Researcher: The target is a STAS/SEC14 domain-containing protein from Aquimarina.

Target sequence: MIATYDLDFCHIQIYNDYLVVTMNEGITVVPEHQNIMPGLVEQHFKNKPFVYISNRIHSYSVNPTTHLKSSKIENLIGIAVVSDNTLQKNQTKIEKAFFSKAFEYFTTMEEALQWKDSMIKNHSH

Starting nanobody binder, numbered sequentially along the chain: EVQLVESGGGVVQPGGSLRLSCVASRIDFSIHLMAWYRQTPGNQRDWLATIFPSGWTKYADSVKGRFTVSRDNAKNTVYLQMNSLRPEDTALYYCRDENTGYWGQGTLVTVSS

Predicted starting complex, target first:
Amino acid sequence: MIATYDLDFCHIQIYNDYLVVTMNEGITVVPEHQNIMPGLVEQHFKNKPFVYISNRIHSYSVNPTTHLKSSKIENLIGIAVVSDNTLQKNQTKIEKAFFSKAFEYFTTMEEALQWKDSMIKNHSH
Amino acid sequence: EVQLVESGGGVVQPGGSLRLSCVASRIDFSIHLMAWYRQTPGNQRDWLATIFPSGWTKYADSVKGRFTVSRDNAKNTVYLQMNSLRPEDTALYYCRDENTGYWGQGTLVTVSS
């Protein structure tokens, strides 16, 4: 783990080629919450591919249009959602339609990290 | 534990300028994301500006063009330059270390004729 952030609406853990975002309980995620992403990219992921992992351990809502904004980040190559909640699985089907790159659902962080490794490896070739 | 101390608040006429400072200790300031907020009585703290160690900045629409955030990593200090001040800018101003979530104690800015 390279860095952490404790923002008003989430906690962020930064790693070499991915970040893990845990949204706070009861938040509705909207496109404005992505306003910080260009700064995070410049600080930690400049000129290299990375994966965004959404660790969904709390109850919250996502406005799917948020992912349209995320799609514009060139070196963001995929989004993984981690949850063992069936409602979150259904929500991610809707969200996937709004993100133009790879978007996948997993029940464990281990599976998401394995997928992240595959995404990074394949992107470099 | 993180310590953040704001200073530079005071009374200023409309159209005037102030520069706020926030000195950080007990953190590796050079790699931390710093932000400024303000609060009026009975309201939540409003975000104003953010600065990354890289120099990347973002501003709330209400202060964009009038306020400038900057940092001096050698002095462990983040600044907020406030220009063209208006009576509605009257508030208690706080800095926050966004890596740890810690707040300063605040410095009062009053804009009145």
């Amino acid at each position: 783990m390279i860095a952490t952030y404790d923002l008003d609406f989430c906690h962020i853990q930064i790693y070499n080629d991915y970040l893990v975002v845990t949204m706070n309980e009861g938040i509705t995620v909207v496109p404005e919450h992505q306003n910080i992403m260009p700064g995070l990219v410049e600080q930690h992921f400049k000129n290299k591919p990375f994966v965004y992992i959404s660790n969904r351990i709390h109850s919250y809502s996502v406005n799917p249009t948020t992912h349209l904004k995320s799609s514009k980040i060139e070196n963001l190559i995929g989004i993984a959602v981690v949850s063992d909640n069936t409602l979150q699985k259904n929500q991610t089907k809707i969200e996937k339609a709004f993100f133009s790159k790879a978007f996948e659902y997993f029940t464990t962080m281990e599976e998401a990290l394995q997928w992240k490794d595959s995404m990074i490896k394949n992107h470099s070739h | 534990e993180v310590q953040l101390v704001e200073s530079g608040g005071g009374v200023v006429q409309p159209g005037g300028s102030l520069r706020l400072s926030c000195v950080a200790s007990r953190i590796d300031f050079s790699i931390h994301l710093m932000a400024w907020y303000r609060q009026t009585p009975g309201n939540q703290r409003d975000w104003l500006a953010t600065i990354f160690p890289s120099g990347w900045t973002k501003y709330a629409d209400s202060v964009k063009g009038r306020f400038t955030v900057s940092r001096d990593n050698a002095k462990n200090t983040v600044y907020l330059q406030m220009n063209s001040l208006r009576p509605e800018d009257t508030a208690l101003y706080y800095c926050r270390d966004e890596n740890t979530g810690y707040w300063g104690q605040g410095t009062l800015v009053t804009v009145s004729s």

Modeller: Nothing here is measured; every structure and every effect on binding is a computed prediction.

Researcher: Label the binder's Asn99 to Thr variant as a gain, a loss or neutral for binding.

Modeller: A predicted loss. Asn99, in CDR3, hydrogen-bonds to the backbone of target Thr4 and rests against target Tyr5. With Thr, the binder has no reliable placement. The shorter, branched side chain may be unable to reach that backbone. The starting design remains the parent sequence, on which further substitutions are made.

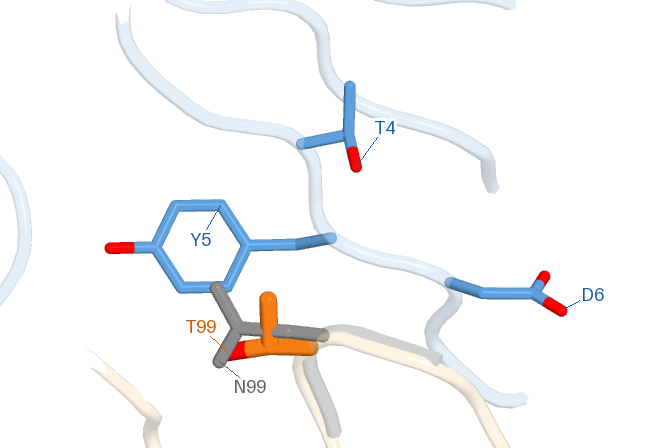
Asn99 to Thr overlaid on the earlier pose near target Thr4, Tyr5 and Asp6, with the old side chain gray, the new one orange and target residues blue. The close-ups each come from a single predicted structure, whose polar contacts are dashed; the text goes by what most predictions agree on, which may be fewer bonds.

Researcher: Identify the impact of Phe52 to Val with Glu98 to Asp.

Modeller: Predicted binding strength decreases. Phe52, in CDR2, covers Ile36, Gly39, Leu40 and Gln43 on a target helix. Glu98, in CDR3, makes a backbone-to-backbone hydrogen bond with target Asp6 and touches target Leu7. The variant finds no clear pose. Both side chains shrink, which could cost packing, but their effects cannot be separated.

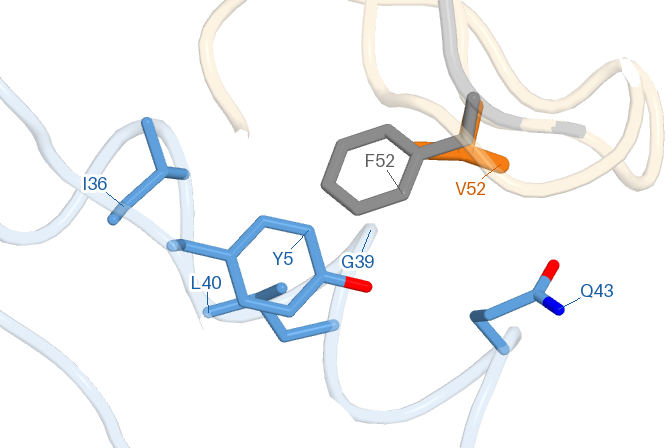
Phe52 to Val beside target Ile36, Gly39, Leu40 and Gln43.

Researcher: If we make Thr50 to Ser and Pro53 to Leu, do we lose affinity?

Modeller: Yes, predicted affinity falls. Both sit in CDR2, where Thr50 has no consistent target contact and Pro53 leans on target Gln43. With the pair changed, the docking becomes uncertain, and this variant cannot show which is responsible.

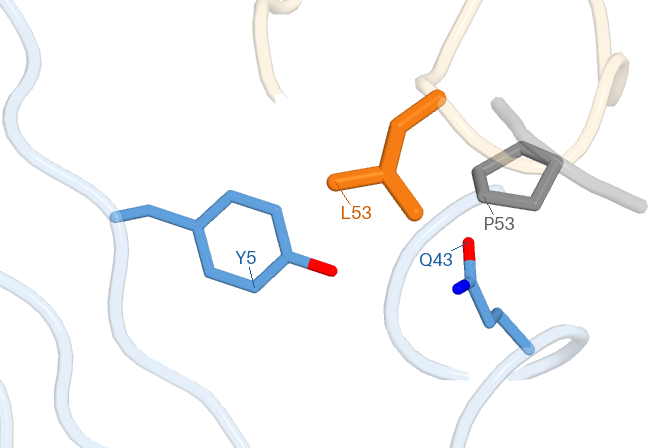
Pro53 to Leu near target Tyr5 and Gln43.

Researcher: Verdict on Pro53 to Leu alone?

Modeller: Detrimental, by prediction. Again no dependable pose emerges, so this substitution is enough to do harm without Ser50. Besides touching target Gln43, proline restricts the backbone and may hold CDR2 in a shape that suits the helix.

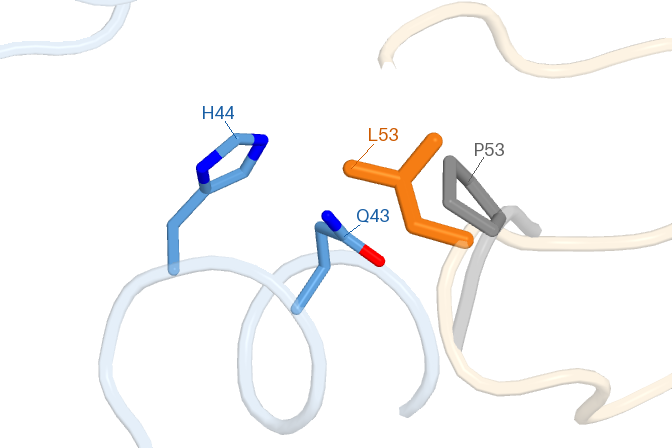
Pro53 to Leu overlaid on the earlier pose near target Gln43 and His44.

Researcher: Explain what Arg96 to Thr does to binding.

Modeller: It is expected to impair it. Arg96, in CDR3, hydrogen-bonds to the backbone of target Asp6, while the Thr variant has no settled position. Thr probably lacks the reach for that bond, and it removes a positive charge near an acidic stretch of the target.

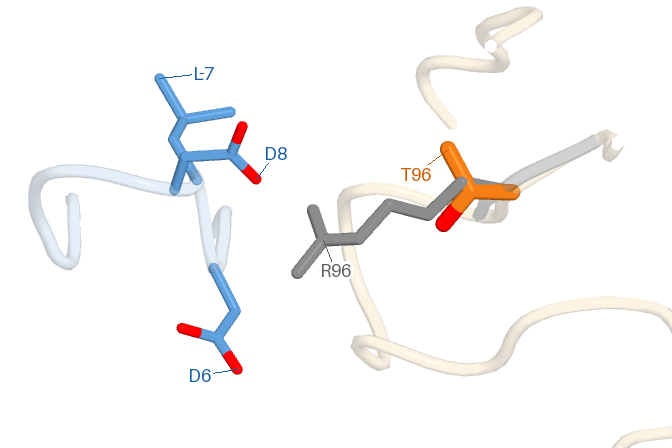
Arg96 to Thr overlaid on the earlier pose beside target Asp6, Leu7 and Asp8.

Researcher: Relative to the parent sequence, would Thr100 to Leu with Gly101 to Glu be expected to raise or lower binding?

Modeller: Lower it, most likely. These CDR3 residues only graze target Asp6, yet the variant cannot be placed with confidence. Glu might be repelled by that aspartate, or the loop might need glycine's flexibility, but neither substitution is isolated here.

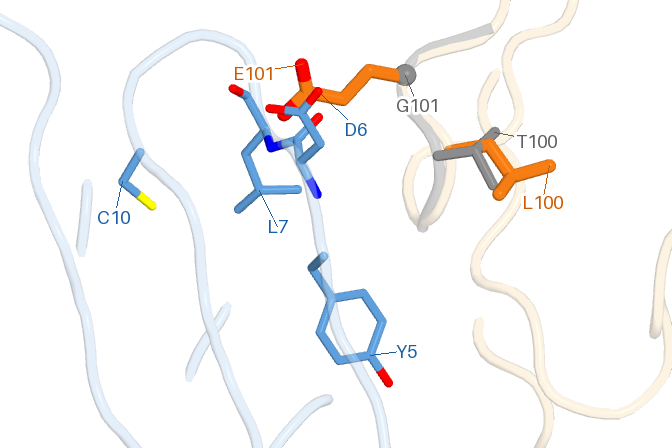
Thr100 to Leu and Gly101 to Glu overlaid on the earlier pose near target Tyr5, Asp6 and Leu7.

Researcher: Is Trp56 to Tyr a gain, a loss or neutral?

Modeller: A computed loss. Trp56, in CDR2, lies over target Pro38 and Gly39, and Tyr yields no convincing pose. Glycine leaves a flat, exposed spot on the helix, which the broad indole ring may cover better than a single ring can.

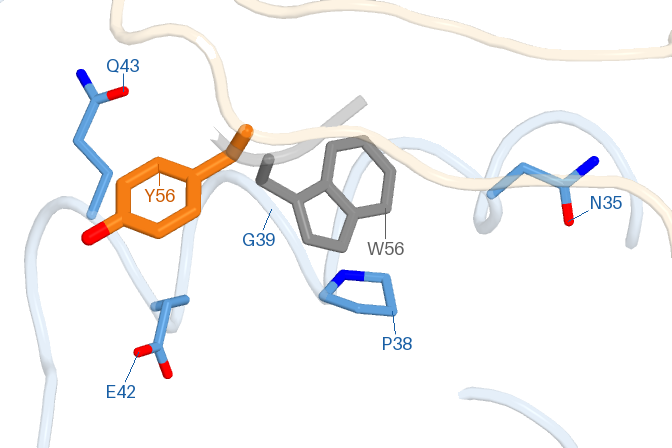
Trp56 to Tyr beside target Asn35, Pro38, Gly39 and Glu42.

Researcher: What is the impact of Leu33 to Glu with Glu98 to Val?

Modeller: Modelled binding strength decreases. Leu33, in CDR1, sits against target Tyr5, and Glu98 lies along target Asp6 and Leu7. No stable arrangement replaces those contacts. Putting a charge against a largely nonpolar surface is a plausible cost, though Val98 may contribute too.

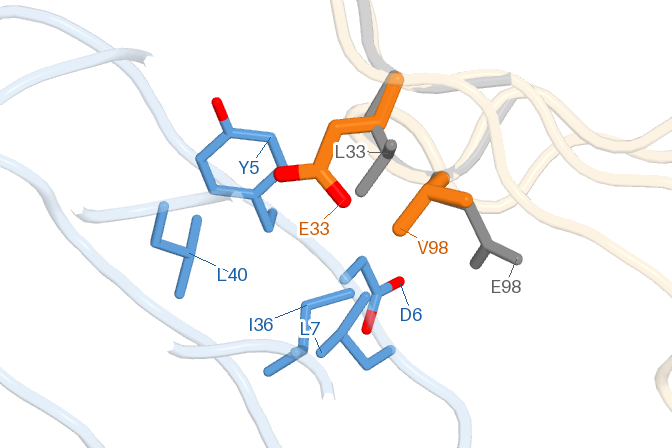
Leu33 to Glu and Glu98 to Val overlaid on the earlier pose near target Tyr5, Asp6 and Leu7.

Researcher: Do we lose affinity with Glu98 to Tyr?

Modeller: No, we are predicted to gain it, and this becomes the parent sequence. The pose shifts, moving the backbone pairing of position 98 from target Asp6 to Asp8. Binder Leu33 now also reaches target Leu7, and binder Phe52 reaches target Tyr5. Binder Ser54 bonds to target Gln43 through its side chain instead of its backbone, while binder Pro53 and Lys58 lose their packing on target Gln43 and Asn35, respectively. Removing a negative charge near the target's aspartates may favor the new alignment, and the ring may matter as well.

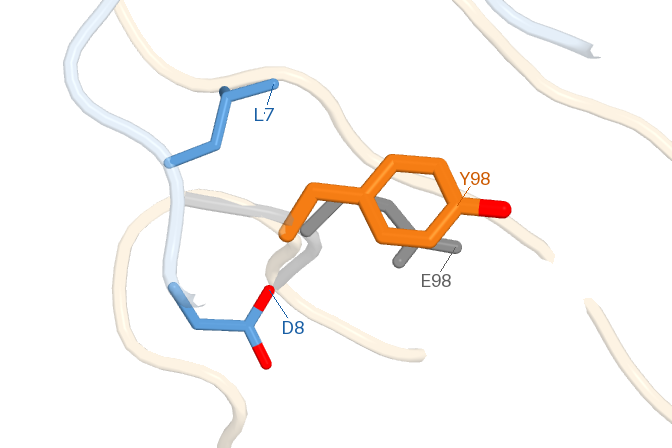
Glu98 to Tyr beside target Leu7 and Asp8, with the two binders overlaid.

Researcher: Your verdict on Leu33 to Pro?

Modeller: Strongly detrimental in the prediction. Leu33 now nestles against target Tyr5 and Leu7, whereas Pro leaves the pose unresolved. Proline offers less nonpolar reach and lacks a backbone NH, so it could both weaken the packing and distort the binder.

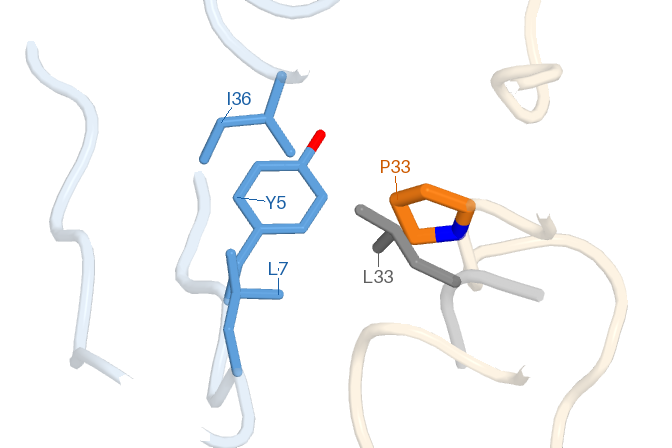
Leu33 to Pro near target Tyr5, Leu7 and Ile36.

Researcher: What does Leu33 to Phe with Asn99 to Arg do to binding?

Modeller: It greatly impairs predicted binding. In the parent sequence, Leu33 contacts target Tyr5 and Leu7, while Asn99 hydrogen-bonds to the backbone of target Asp6 and pairs its own backbone with target Asp8. The variant has no trustworthy pose. A long Arg may fit that close pairing poorly, but the cause could lie with either substitution.

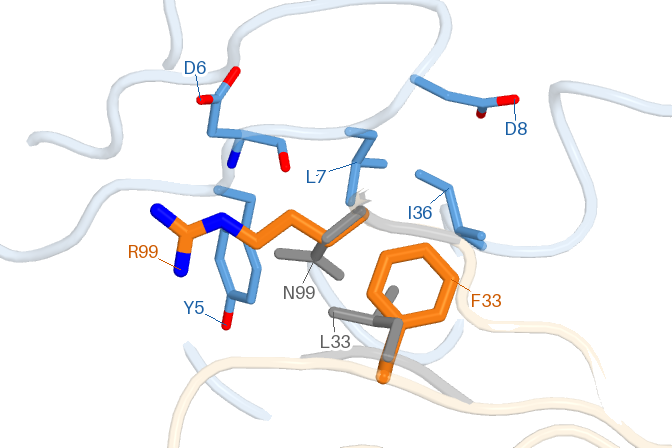
Leu33 to Phe and Asn99 to Arg overlaid on the earlier pose near target Tyr5, Asp6, Leu7 and Asp8.

Researcher: Would Leu33 to Phe with Phe52 to Leu raise or lower binding?

Modeller: Raise it, the prediction says, and both pass into the parent sequence. Phe33 keeps target Tyr5 and Leu7 and adds Ile36 and Leu40, bridging the target's strand and helix. Leu52 retains target Ile36, Gly39 and Leu40 but gives up Tyr5 and Gln43. Binder Tyr37 gains a hydrogen bond to target Glu32, and binder Lys58 bonds to the backbone of target Gln34 and touches Asn35. Binder Ser54 loses its bond to target Gln43, and binder Trp56 its packing on target Glu42.

The smaller residue at 52 may make room for the ring at 33, so the credit belongs to the pair. Phe33 is evidently acceptable in this setting, so the previous variant may have suffered from Arg99 or from crowding with Phe52.

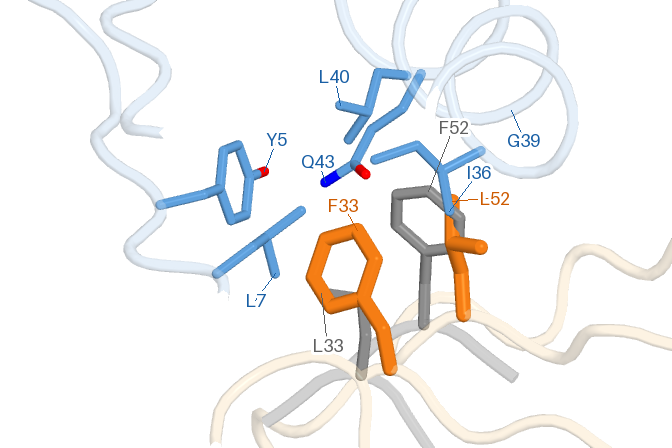
Leu33 to Phe and Phe52 to Leu among target Tyr5, Leu7, Ile36, Gly39 and Leu40.

Researcher: How would you label Trp56 to Arg?

Modeller: A large predicted loss. Trp56 spreads across target Asn35, Pro38 and Gly39 and hydrogen-bonds to target Glu42. Arg could in principle pair with that glutamate, but no clear pose forms. As with Tyr, the missing ingredient may be the wide, rigid indole surface.

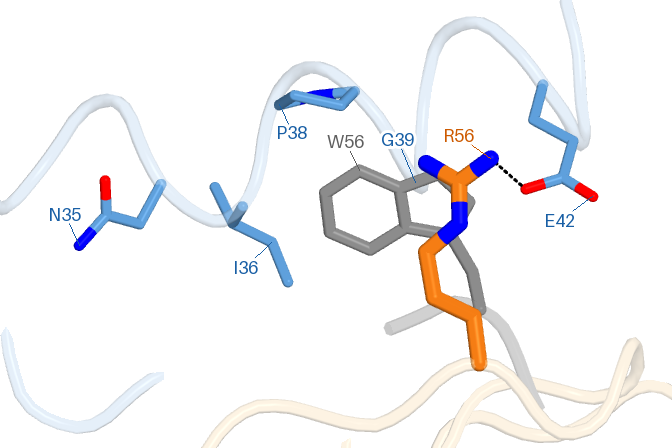
Trp56 to Arg near target Asn35, Pro38, Gly39 and Glu42.

Researcher: Identify the impact of Thr50 to Asp.

Modeller: Computed binding strength decreases sharply. Either residue only brushes target Asn35 and Ile36, but two hydrogen bonds disappear elsewhere: binder Lys58 to the backbone of target Gln34, and the backbone pairing of binder Asn99 with target Asp8. A partly buried charge with no partner may unsettle the interface around it.

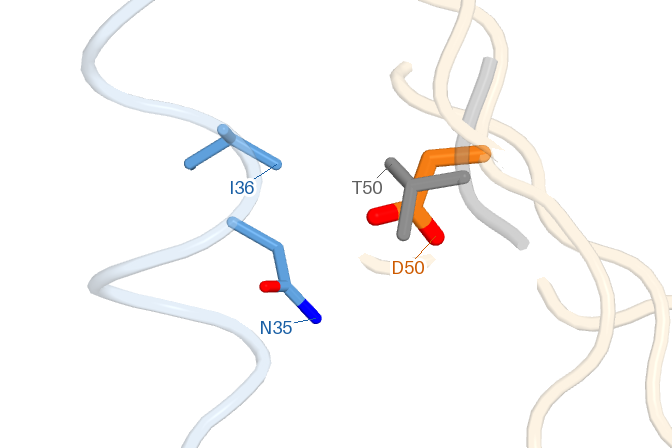
Thr50 to Asp beside target Asn35 and Ile36.

Researcher: If we make Leu52 to Arg and Arg96 to Phe, do we lose affinity?

Modeller: Yes, predicted affinity falls steeply. Leu52 fits against target Ile36, Gly39 and Leu40, and Arg96 now forms salt bridges with target Asp8 and Glu32. The variant has no credible placement. It puts a charge on a hydrophobic patch and removes one from between two acids, and either could be enough.

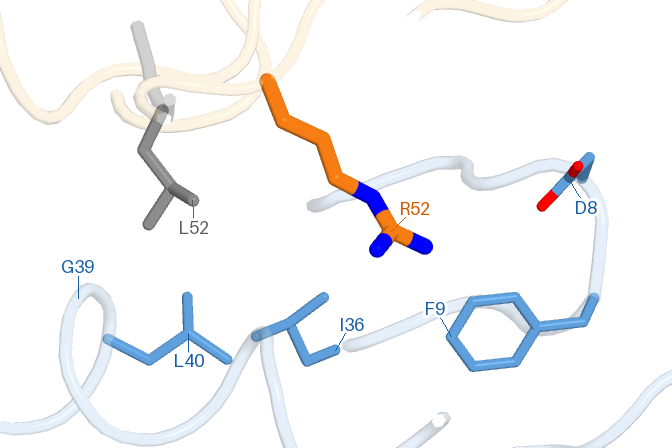
Leu52 to Arg near target Ile36, Gly39 and Leu40.

Researcher: Verdict on Leu52 to Val?

Modeller: Predicted to be highly detrimental. Val still touches target Ile36 and Gly39 but no longer Leu40. Binder Tyr37 and Arg96 lose their links to target Glu32, and binder Lys58 trades its bond to target Gln34 for one to Asn35. New packing, of binder Trp47 on target Glu32 and binder Ser54 on target Gln43, does not compensate. Val seems too short to fill this patch.

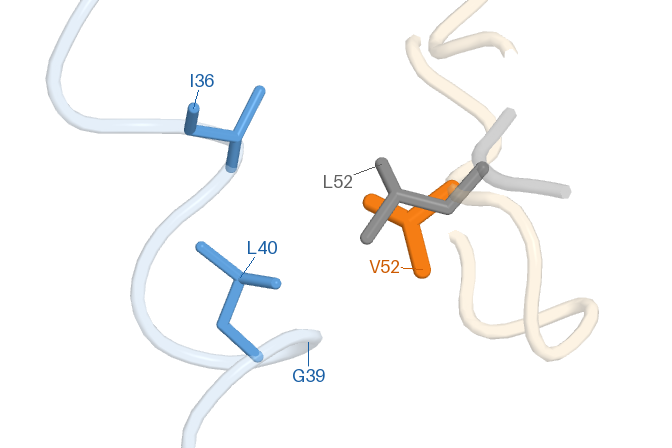
Leu52 to Val beside target Ile36, Gly39 and Leu40.

Researcher: Explain what Gly101 to Tyr does.

Modeller: It severely impairs modelled binding. Gly101 scarcely meets target Asp8. Tyr does pack against it, but binder Asn99 loses its backbone pairing with that same residue. The added bulk, or the loss of glycine's flexibility, may pull CDR3 out of line.

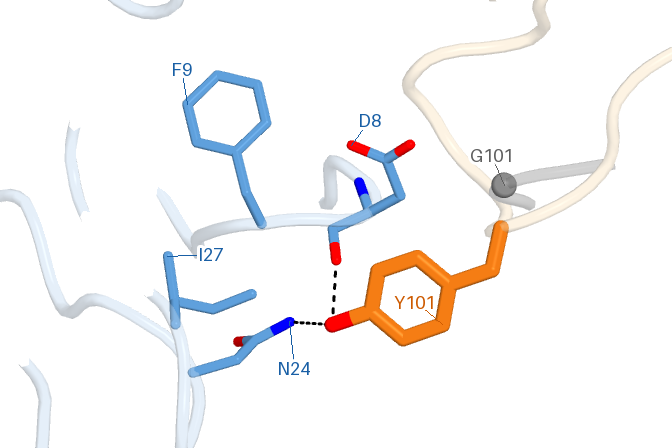
Gly101 to Tyr near target Asp8, Phe9, Asn24 and Ile27.

Researcher: Relative to the parent sequence, would Ile31 to Lys raise or lower binding?

Modeller: Raise it, by prediction, so Lys31 joins the parent sequence. Neither residue at this CDR1 position makes a lasting target contact, so the contacts do not explain the gain.

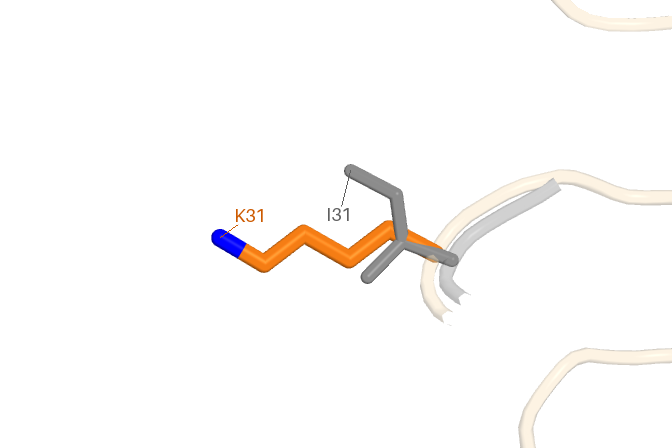
Ile31 to Lys, with no target residue close enough to be drawn.

Researcher: Gain, loss or neutral for Asn99 to Pro with Gly101 to Leu?

Modeller: A large computed loss. Asn99 bonds to the backbones of target Asp6 and Asp8, with Gly101 just skimming Asp8, and the variant finds no firm pose. Proline has neither a side-chain amide nor a backbone NH to offer, and Leu may crowd the loop as Tyr might have. Their shares are unknown.

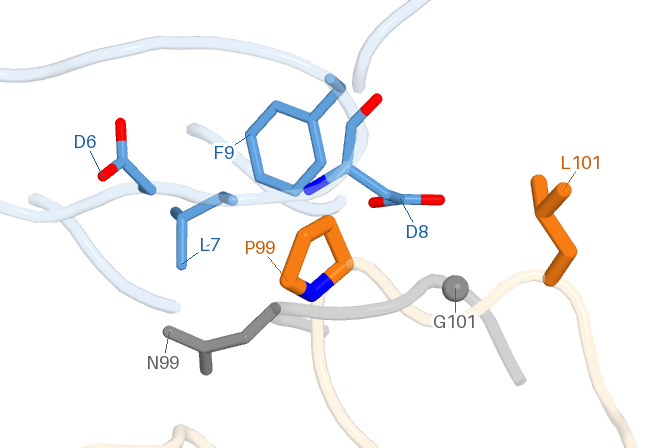
Asn99 to Pro and Gly101 to Leu overlaid on the earlier pose near target Asp6, Leu7, Asp8 and Phe9.

Researcher: Which design is best overall?

Modeller: The one carrying Ile31 to Lys, Leu33 to Phe, Phe52 to Leu and Glu98 to Tyr. It is predicted to bind far better than the starting design, with a confidently modelled interface.

Final sequence: EVQLVESGGGVVQPGGSLRLSCVASRIDFSKHFMAWYRQTPGNQRDWLATILPSGWTKYADSVKGRFTVSRDNAKNTVYLQMNSLRPEDTALYYCRDYNTGYWGQGTLVTVSS

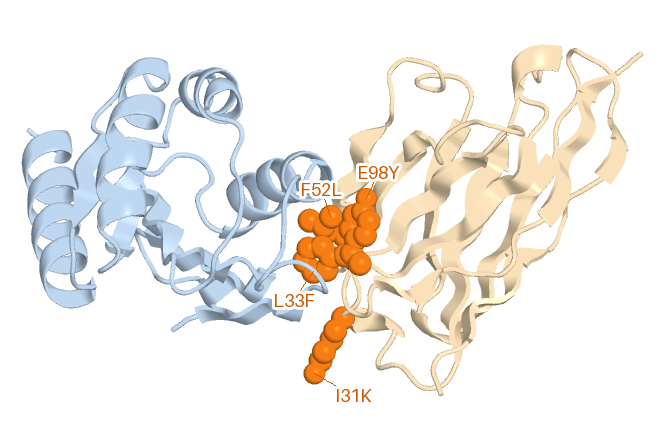
The whole final complex, with the target pale blue, the binder pale orange and the side chains that differ from the start as orange spheres.

Researcher: What does this target want from a binder?

Modeller: The predictions favor nonpolar packing across its strand and helix, supported by backbone hydrogen bonds. Binder Phe33 and Leu52 together cover target Tyr5, Leu7, Ile36, Gly39 and Leu40, and binder Tyr98 adds an aromatic contact with target Phe9, Glu32 and Ile36. Binder position 56 favors Trp, lying over target Pro38 and Gly39 and bonding to Glu42. Binder Trp47 and Lys58 flank target Asn35, with the lysine bonded to the backbone of target Gln34.

In CDR3, the predictions favor Arg96 between target Asp8 and Glu32, backbone pairing from positions 98 and 99 to target Asp8, and Asn99 for its bond to the backbone of target Asp6. Away from the contacts, they prefer Lys to Ile at binder position 31, for no evident reason.

In the binder, they argue against proline at 33, an acid at 50, a side chain as short as Val at 52, Leu in place of Pro53, and bulk at 101. An added contact is no advantage in these predictions when it comes at the cost of the CDR3 backbone pairing.